The site on this turtle phospholipase A2 posed a problem of mixed chemistry. Its helices and loops set lysines, arginines and small polar groups right beside leucines and a tyrosine, so an antibody Fv had to cover greasy surface without leaving buried polar groups short of partners.

Target sequence: MKSLFAVTLLIACTLSEAQGSLLEFRKMINQATSKSALLSYYGYGCYCASDGRGEPKDATDWCCHAHHCCYKRLKSSGCSGSRQRYSYTYKDGNILCALGGWCEEQVCDCDKNTALCLERNLKTFNNRYVRYRDRKCTGFTPRC

Starting Fv: VH: EVQLLESGGGLVQPGGSLRLSCAASGFTVISFLMNWVRQAPGKGLEWVSSISQGDGDTYYADSVKGRFTISRDNSKNTLYLQMNSLRAEDTAVYYCAGLNLDIPVDVWGQGTTVTVSS VL: DIQMTQSPSSLSASVGDRVTITCRSSQRIGILLNWYQQKPGKAPKLLIFVASTLYSGVPSRFRGSGSETDFTLTISGLQPEDSATYYCQQLWSNAHTFGGGTKVEIK

Co-folded model of the target and the binder:
Amino acid sequence: MKSLFAVTLLIACTLSEAQGSLLEFRKMINQATSKSALLSYYGYGCYCASDGRGEPKDATDWCCHAHHCCYKRLKSSGCSGSRQRYSYTYKDGNILCALGGWCEEQVCDCDKNTALCLERNLKTFNNRYVRYRDRKCTGFTPRC
Amino acid sequence: EVQLLESGGGLVQPGGSLRLSCAASGFTVISFLMNWVRQAPGKGLEWVSSISQGDGDTYYADSVKGRFTISRDNSKNTLYLQMNSLRAEDTAVYYCAGLNLDIPVDVWGQGTTVTVSS
Amino acid sequence: DIQMTQSPSSLSASVGDRVTITCRSSQRIGILLNWYQQKPGKAPKLLIFVASTLYSGVPSRFRGSGSETDFTLTISGLQPEDSATYYCQQLWSNAHTFGGGTKVEIK
Repeated sequence: MKSLFAVTLLIACTLSEAQGSLLEFRKMINQATSKSALLSYYGYGCYCASDGRGEPKDATDWCCHAHHCCYKRLKSSGCSGSRQRYSYTYKDGNILCALGGWCEEQVCDCDKNTALCLERNLKTFNNRYVRYRDRKCTGFTPRC
Repeated sequence: EVQLLESGGGLVQPGGSLRLSCAASGFTVISFLMNWVRQAPGKGLEWVSSISQGDGDTYYADSVKGRFTISRDNSKNTLYLQMNSLRAEDTAVYYCAGLNLDIPVDVWGQGTTVTVSS
Repeated sequence: DIQMTQSPSSLSASVGDRVTITCRSSQRIGILLNWYQQKPGKAPKLLIFVASTLYSGVPSRFRGSGSETDFTLTISGLQPEDSATYYCQQLWSNAHTFGGGTKVEIK
């Protein structure tokens, strides 16, 4: 698996619970941005498309970098971001993560913060970075 | 339930124009990737045009660029295809299709027939 | 535009058979490939989206696999109602091109 962001978007499993947060996150992105998670963000820039290297291309790409870092932090705390199911509600631009287990709430927060980050940066969303080539990802690789 | 209903097909002479309409119910056209797909008699499916969900960016097959225009009216929840400078090879059944991969939902109309002949 | 090559163009098989349809793209498309079933006189129906995910209401005998350039639709235990034409479609580029189709007939 390449990027945690990409893994979350791409997992196709034989069991719905094995898909974890993937279905919730895709829906959340769609609700927040009115864009398809798969058609607009899968493969966007350097951090939505791959394991992530080089300088993020723009603010949208930085949202994906932050999401990768969020899941990495939760993994070190014993939570599997891509496999954790959660519940949330979306109303009037607000995302409310349901109360639950610690991993449940933390993974929902990672996904919420990213969906809202993507929404805030829609004005600079650039179609040139959709399905971006890995070899064009150069420069400084930001740390978490 | 989601539904699409095409209208506006018919017989037209080469060089003529038609406007196809596609009324959507059960979902909003802005929330879906909306497509026109055609199928000539006895042939396969051919993608014609798309309008992206949200932004409304438009894309066209090379065979129709400059002649066809896709648009949507969000207040009427309707997709359109303006077809100008029609040619015999544009003869087909034209399907309206909506796709949201994230819900997911796939919805197709029953198609409307366009015949371009002398 | 991305060219999608399906094979075979047609096949004939018996009820209960396992059939395999392939779709090859002219460039890498990740997993952004859908499979559709179309019966004569009807609009296409989505079977599989994003290469391998079964669409709601589709029988589990349908299975999609593959990535990048080579994709497969498999029907395990062919049924009479599976007689149809099958199409792949890529969604990687903005020109969402279809394959040429594979007609499946029951012997």

Every structure and outcome here was computed, and none was measured at the bench. Numbering runs sequentially along each chain; binder residues carry VH or VL, and the rest are the target's.

In the starting model, VH Asp102 of CDR-H3 lay against Arg26, Asn30, Ser36 and Ala37, hydrogen bonding to Ser36 and to the backbone of Ala37 and Leu38. VH Leu101 covered Leu38 and Leu39, and VH Asp55 formed a salt bridge with Lys35. VL Leu32 met Tyr42 and Arg131, and VL Trp92 also held Arg131.

The first mutant carried VH Q53L, and its predicted interaction with the target benefited. This CDR-H2 residue rested on Ser36 both before and after, although the pose shifted. Leucine may have covered that spot without the cost of stripping water from an amide. This became the running best.

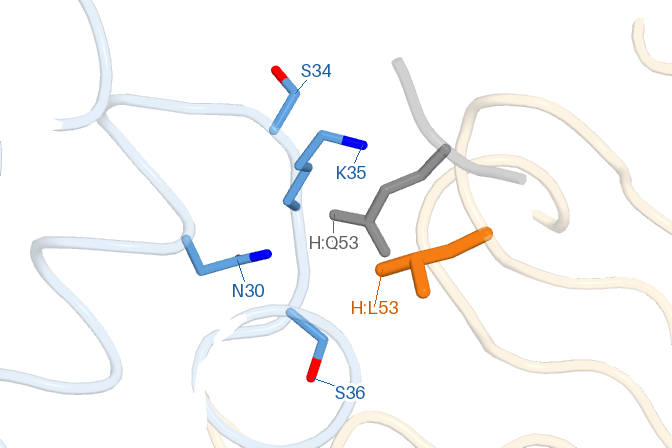
VH Q53L, with the old side chain gray, the new one orange, and target Asn30, Ser34, Lys35 and Ser36 blue. In every panel, a dashed line is a polar contact in that particular model; some don't hold up in repeat predictions, and the text doesn't count them.

For VH L33F with VL R28K and VL S56D, the computed outcome against the running best was a loss. VH Phe33, in CDR-H1, stayed on Leu39 as the leucine had, but the pose moved. VL Arg28 had been near the like charges of Arg133 and Arg135, whereas the lysine found no lasting partner, and VL position 56 had none in either form. The bulkier ring was a plausible culprit, though this mutant could not separate the three.

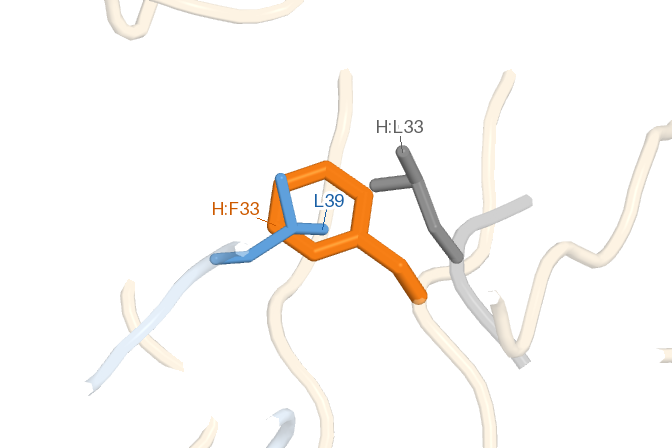
VH L33F beside target Leu39.

The effect of VL A95P was predicted to be favorable for binding. Neither alanine nor proline at this CDR-L3 position kept contact with the target. The pose shifted, however: the backbone of VL Leu91 gained a hydrogen bond to Arg131, while VL Val50 left Leu38. Proline restricts the backbone and may have settled the loop in a useful shape. The substitution was carried forward.

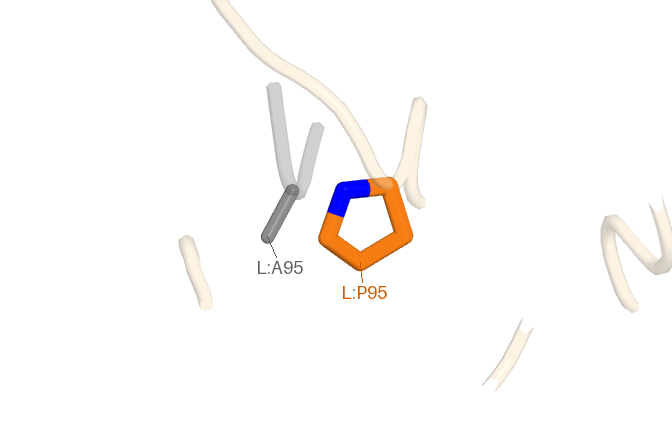
VL A95P, with no target residue near enough to be drawn.

With VH I103F introduced, the modelled affinity held about steady. The isoleucine in CDR-H3 had made no consistent contact, whereas the ring reached Lys27 and Asn30, and VL Val50 returned to Leu38. The added contact brought no clear advantage, and the running best stayed as it was.

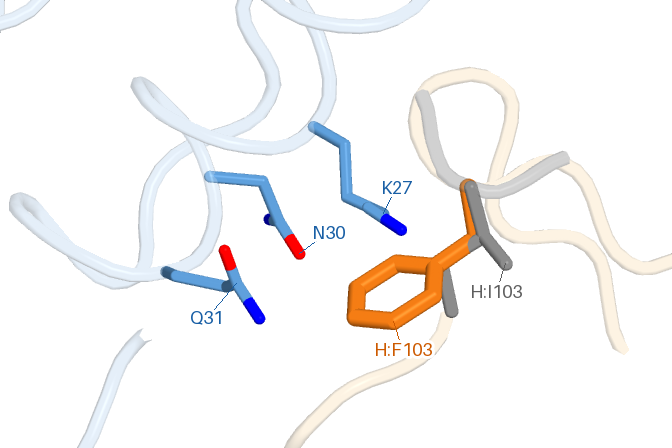
VH I103F beside target Lys27, Asn30 and Gln31.

When VH I103F came together with VH P104Q and VL Y55H, the predicted interaction benefited. VH Phe103 now lay along the helix at Lys27, Asn30 and Gln31. VH Gln104 grazed Leu23, where the proline had had no stable contact, and VL position 55 remained out of steady contact. Removing the proline may have let CDR-H3 seat the ring better, but the ring alone had been neutral and neither companion was tested separately. All three entered the running best.

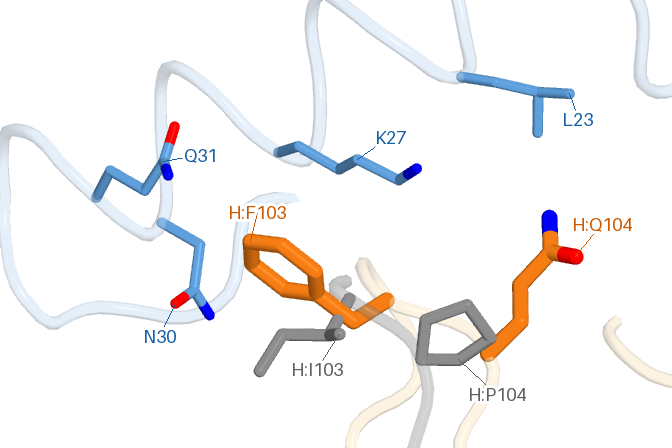
VH I103F and VH P104Q with target Leu23, Lys27, Asn30 and Gln31.

Compared with that design, the computed outcome for VH D55L, VH F103V and VL I31P was a large loss. VH Leu55 only brushed Lys35, with no charge to form the salt bridge, and VH Val103 kept just Lys27 of the ring's partners. VL Ile31 had leaned on Tyr42 and hydrogen bonded to it through the backbone; proline, which has no amide hydrogen, met Leu10 instead. In the shifted pose VL Thr53 bonded to the Cys13 backbone, but other contacts with Ser36, Leu39 and Tyr42 were lost. Any of the three substitutions could have contributed.

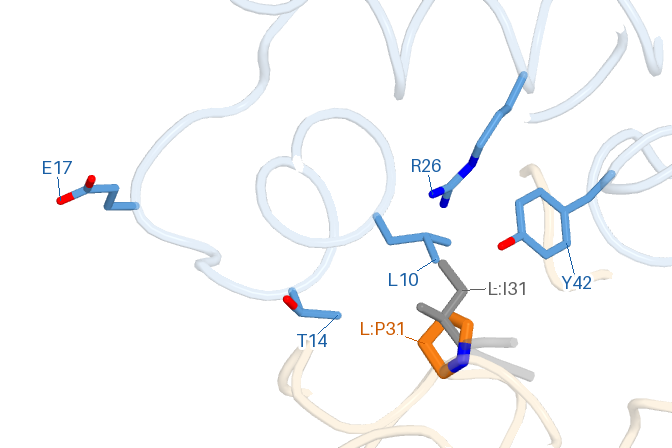
VL I31P with target Leu10, Thr14, Glu17, Arg26 and Tyr42.

VH D102E was predicted to be roughly neutral for binding. Glutamate kept the hydrogen bonds to Ser36 and the backbone of Ala37 and Leu38, though the one to Asn30 went, as did the contact of VH Phe103 with Asn30. Backbone NH groups are good partners for a carboxylate, and these apparently accepted one on a longer stalk. The running best kept its aspartate.

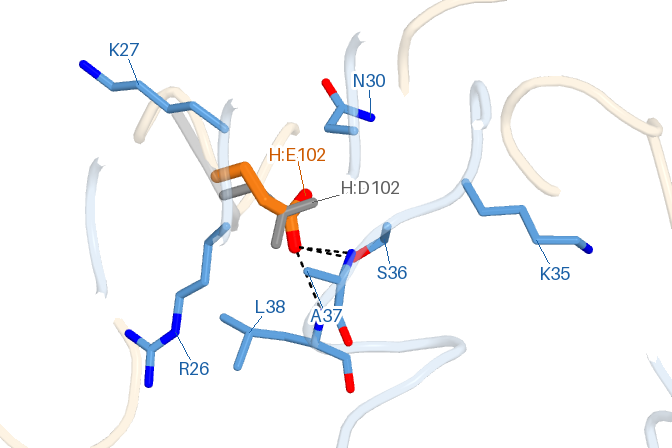
VH D102E among target Arg26, Asn30, Ser36, Ala37 and Leu38.

With VH D55K, VH D102R and VL S52Q introduced, the expected affinity fell sharply. The Fv could no longer be placed reliably, so there were no new contacts to read. VL Ser52 had held nothing, but the two aspartates had supplied the Lys35 salt bridge and the hydrogen bonds around Ser36. Making both positive against a basic surface was the likely cause, with the share of each unknown.

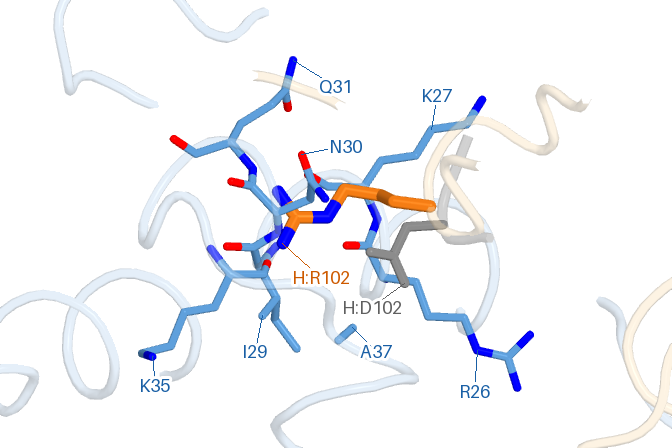
VH D102R laid onto the earlier design's pose, near target Arg26, Lys27, Asn30, Lys35 and Ala37.

The modelled interaction suffered in the VH L53R mutant. Where leucine had rested on Ser36, arginine hydrogen bonded to Asn30 and lay against Ser34, and the salt bridge from VH Asp55 to Lys35 disappeared. A positive charge so close to that pair may have disturbed it, costing more than the new bond returned.

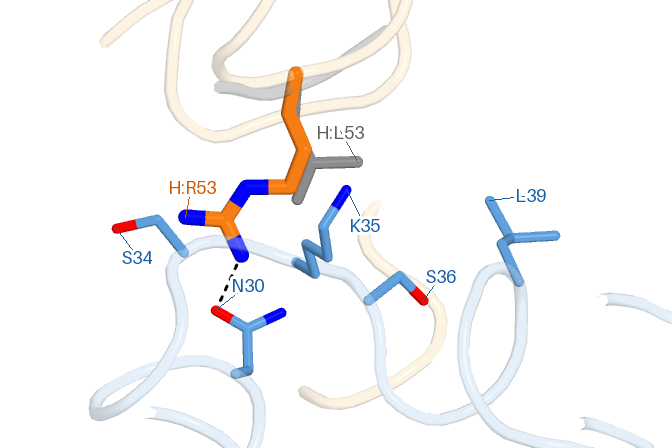
VH L53R with target Asn30, Ser34, Lys35, Ser36 and Leu39.

For VH L53A, the predicted result relative to the running best was a loss. Alanine touched Lys35 instead of Ser36, and the Fv shifted. New hydrogen bonds joined VH to Asn30, Ser34 and Asn127, but VL Ile31 let go of Tyr42 and VL Leu32 of Leu38. Since leucine had outdone glutamine, arginine and alanine, the position seemed to prefer a nonpolar side chain with some bulk.

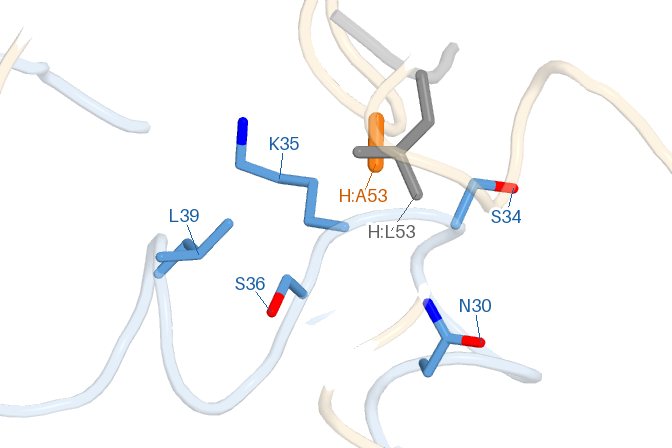
VH L53A with target Asn30, Ser34, Lys35, Ser36 and Leu39.

The combined effect of VH D57I, VH L101V and VL V50T was computed to be unfavorable. VH position 57 still only skimmed Asn127, and VL Thr50 sat more fully on Leu38 than the valine had. VH Val101 gave up Leu38 and Leu39 for Asn30 and Ser36, and VH Phe103 moved onto the leucine pair. The altered pose gained a salt bridge from VL Arg28 to Asp134, but lost the one to Lys35, along with the contacts of VH Leu53 with Ser36 and VH Asp102 with Arg26. Valine may have been too short for the hydrophobic patch, though it was never tested alone.

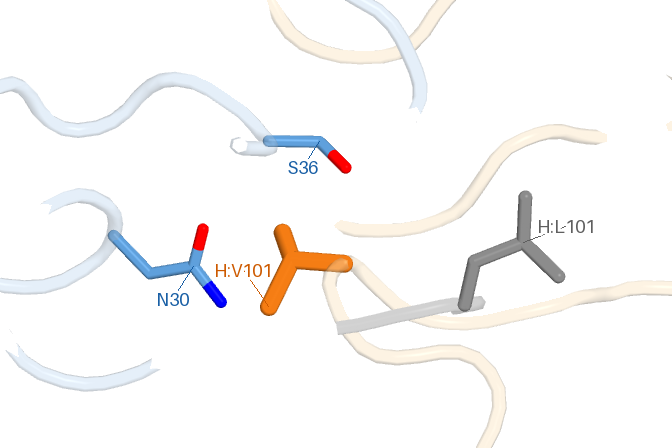
VH L101V near target Asn30 and Ser36, with the old binder laid onto the new pose.

With VH Q104F in place, the predicted affinity fell. Phenylalanine pressed against Leu23, which glutamine had only grazed. A ring on a leucine would ordinarily look attractive, and the contacts did not explain the loss.

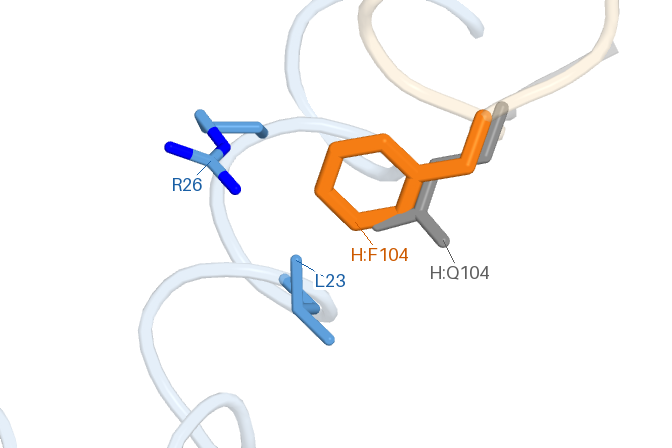
VH Q104F beside target Leu23 and Arg26.

With VH L33F on its own, the computed interaction suffered badly. The ring still met Leu39, but the pose shifted: VH Leu101 slid from Leu38 and Leu39 toward Asn30 and Ser36, and VH Leu53 lost Ser36. The extra bulk probably crowded a patch that leucine already filled. This supported the earlier suspicion about the same substitution, although the background had since changed.

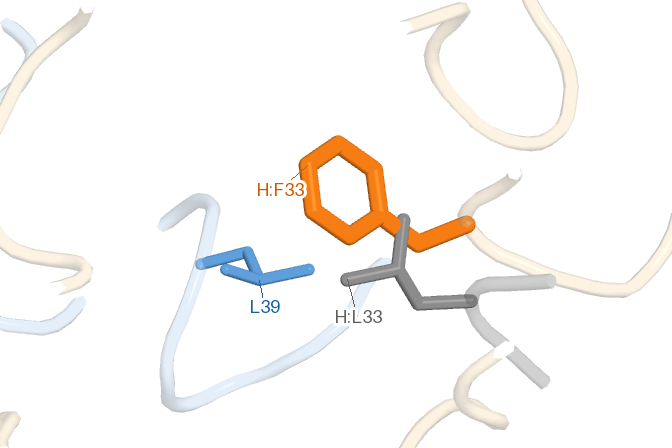
VH L33F next to target Leu39.

Set against the running best, the modelled outcome for VL L32H was a heavy loss. The CDR-L1 leucine had spanned Leu38 and Tyr42, and with histidine no dependable arrangement of the complex emerged. A polar, rigid imidazole presumably suited that hydrophobic surface poorly.

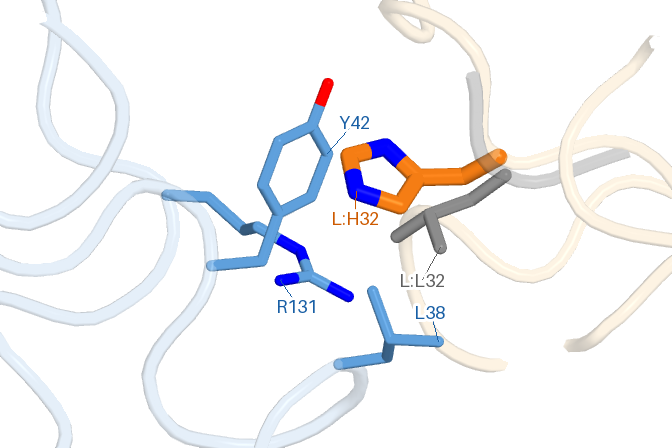
VL L32H laid onto the earlier design's pose, near target Leu38, Tyr42 and Arg131.

VH D102Y was predicted to be strongly unfavorable for binding. The aspartate had hydrogen bonded to Asn30, Ser36 and the backbone of Ala37 and Leu38, while the tyrosine mutant gave no trustworthy pose. Given that glutamate had been tolerated, the likely requirement was a carboxylate, which a large neutral ring could not imitate.

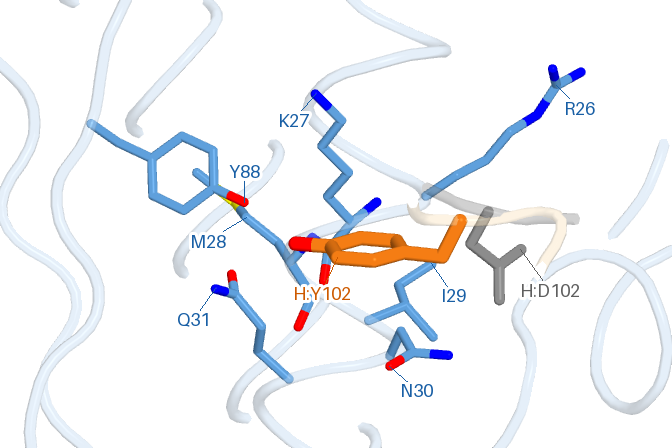
VH D102Y laid onto the earlier design's pose, near target Arg26, Lys27, Asn30, Gln31 and Tyr88.

The best design overall carried VH Q53L, I103F and P104Q with VL Y55H and A95P. It was predicted to bind far better than the start, and its interface was modelled with confidence.

Final Fv: VH: EVQLLESGGGLVQPGGSLRLSCAASGFTVISFLMNWVRQAPGKGLEWVSSISLGDGDTYYADSVKGRFTISRDNSKNTLYLQMNSLRAEDTAVYYCAGLNLDFQVDVWGQGTTVTVSS VL: DIQMTQSPSSLSASVGDRVTITCRSSQRIGILLNWYQQKPGKAPKLLIFVASTLHSGVPSRFRGSGSETDFTLTISGLQPEDSATYYCQQLWSNPHTFGGGTKVEIK

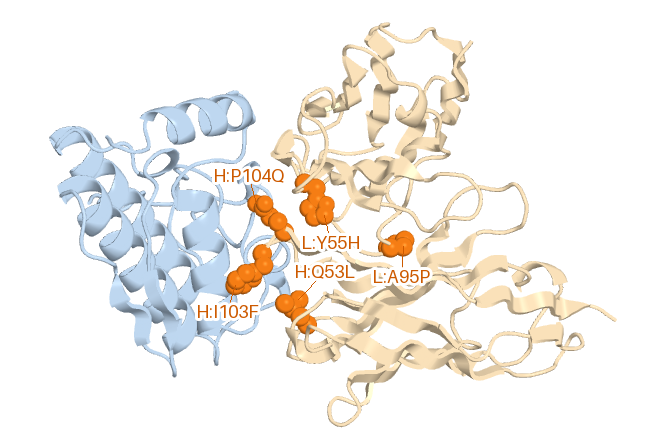
The whole final complex, with the target pale blue, the binder pale orange and the side chains that differ from the start as orange spheres.

For this target, the predictions favored a carboxylate at VH position 102, facing Ser36 and the backbone of Ala37 and Leu38. They also favored designs in which VH Asp55 paired with Lys35, although that aspartate was never changed alone. Around these acids they preferred medium-sized aliphatic side chains: VH Leu33 and VH Leu101 on the patch formed by Leu38 and Leu39, VH Leu53 on Ser36, and VL Ile31 and VL Leu32 at Tyr42. VL Pro95 helped, perhaps by shaping the loop from which VL Leu91 and VL Trp92 held Arg131. VH Phe103 along the helix was part of a gain only in company with VH Gln104 and VL His55.

The predictions disfavored positive charge near Lys35 or in place of the acids, aromatic rings at VH positions 33, 102 and 104, histidine at VL position 32, and trimming VH Leu53 to alanine. New contacts were a poor guide on their own, since several mutants gained hydrogen bonds while giving up the Lys35 salt bridge or the hydrophobic packing, and were predicted to bind less well.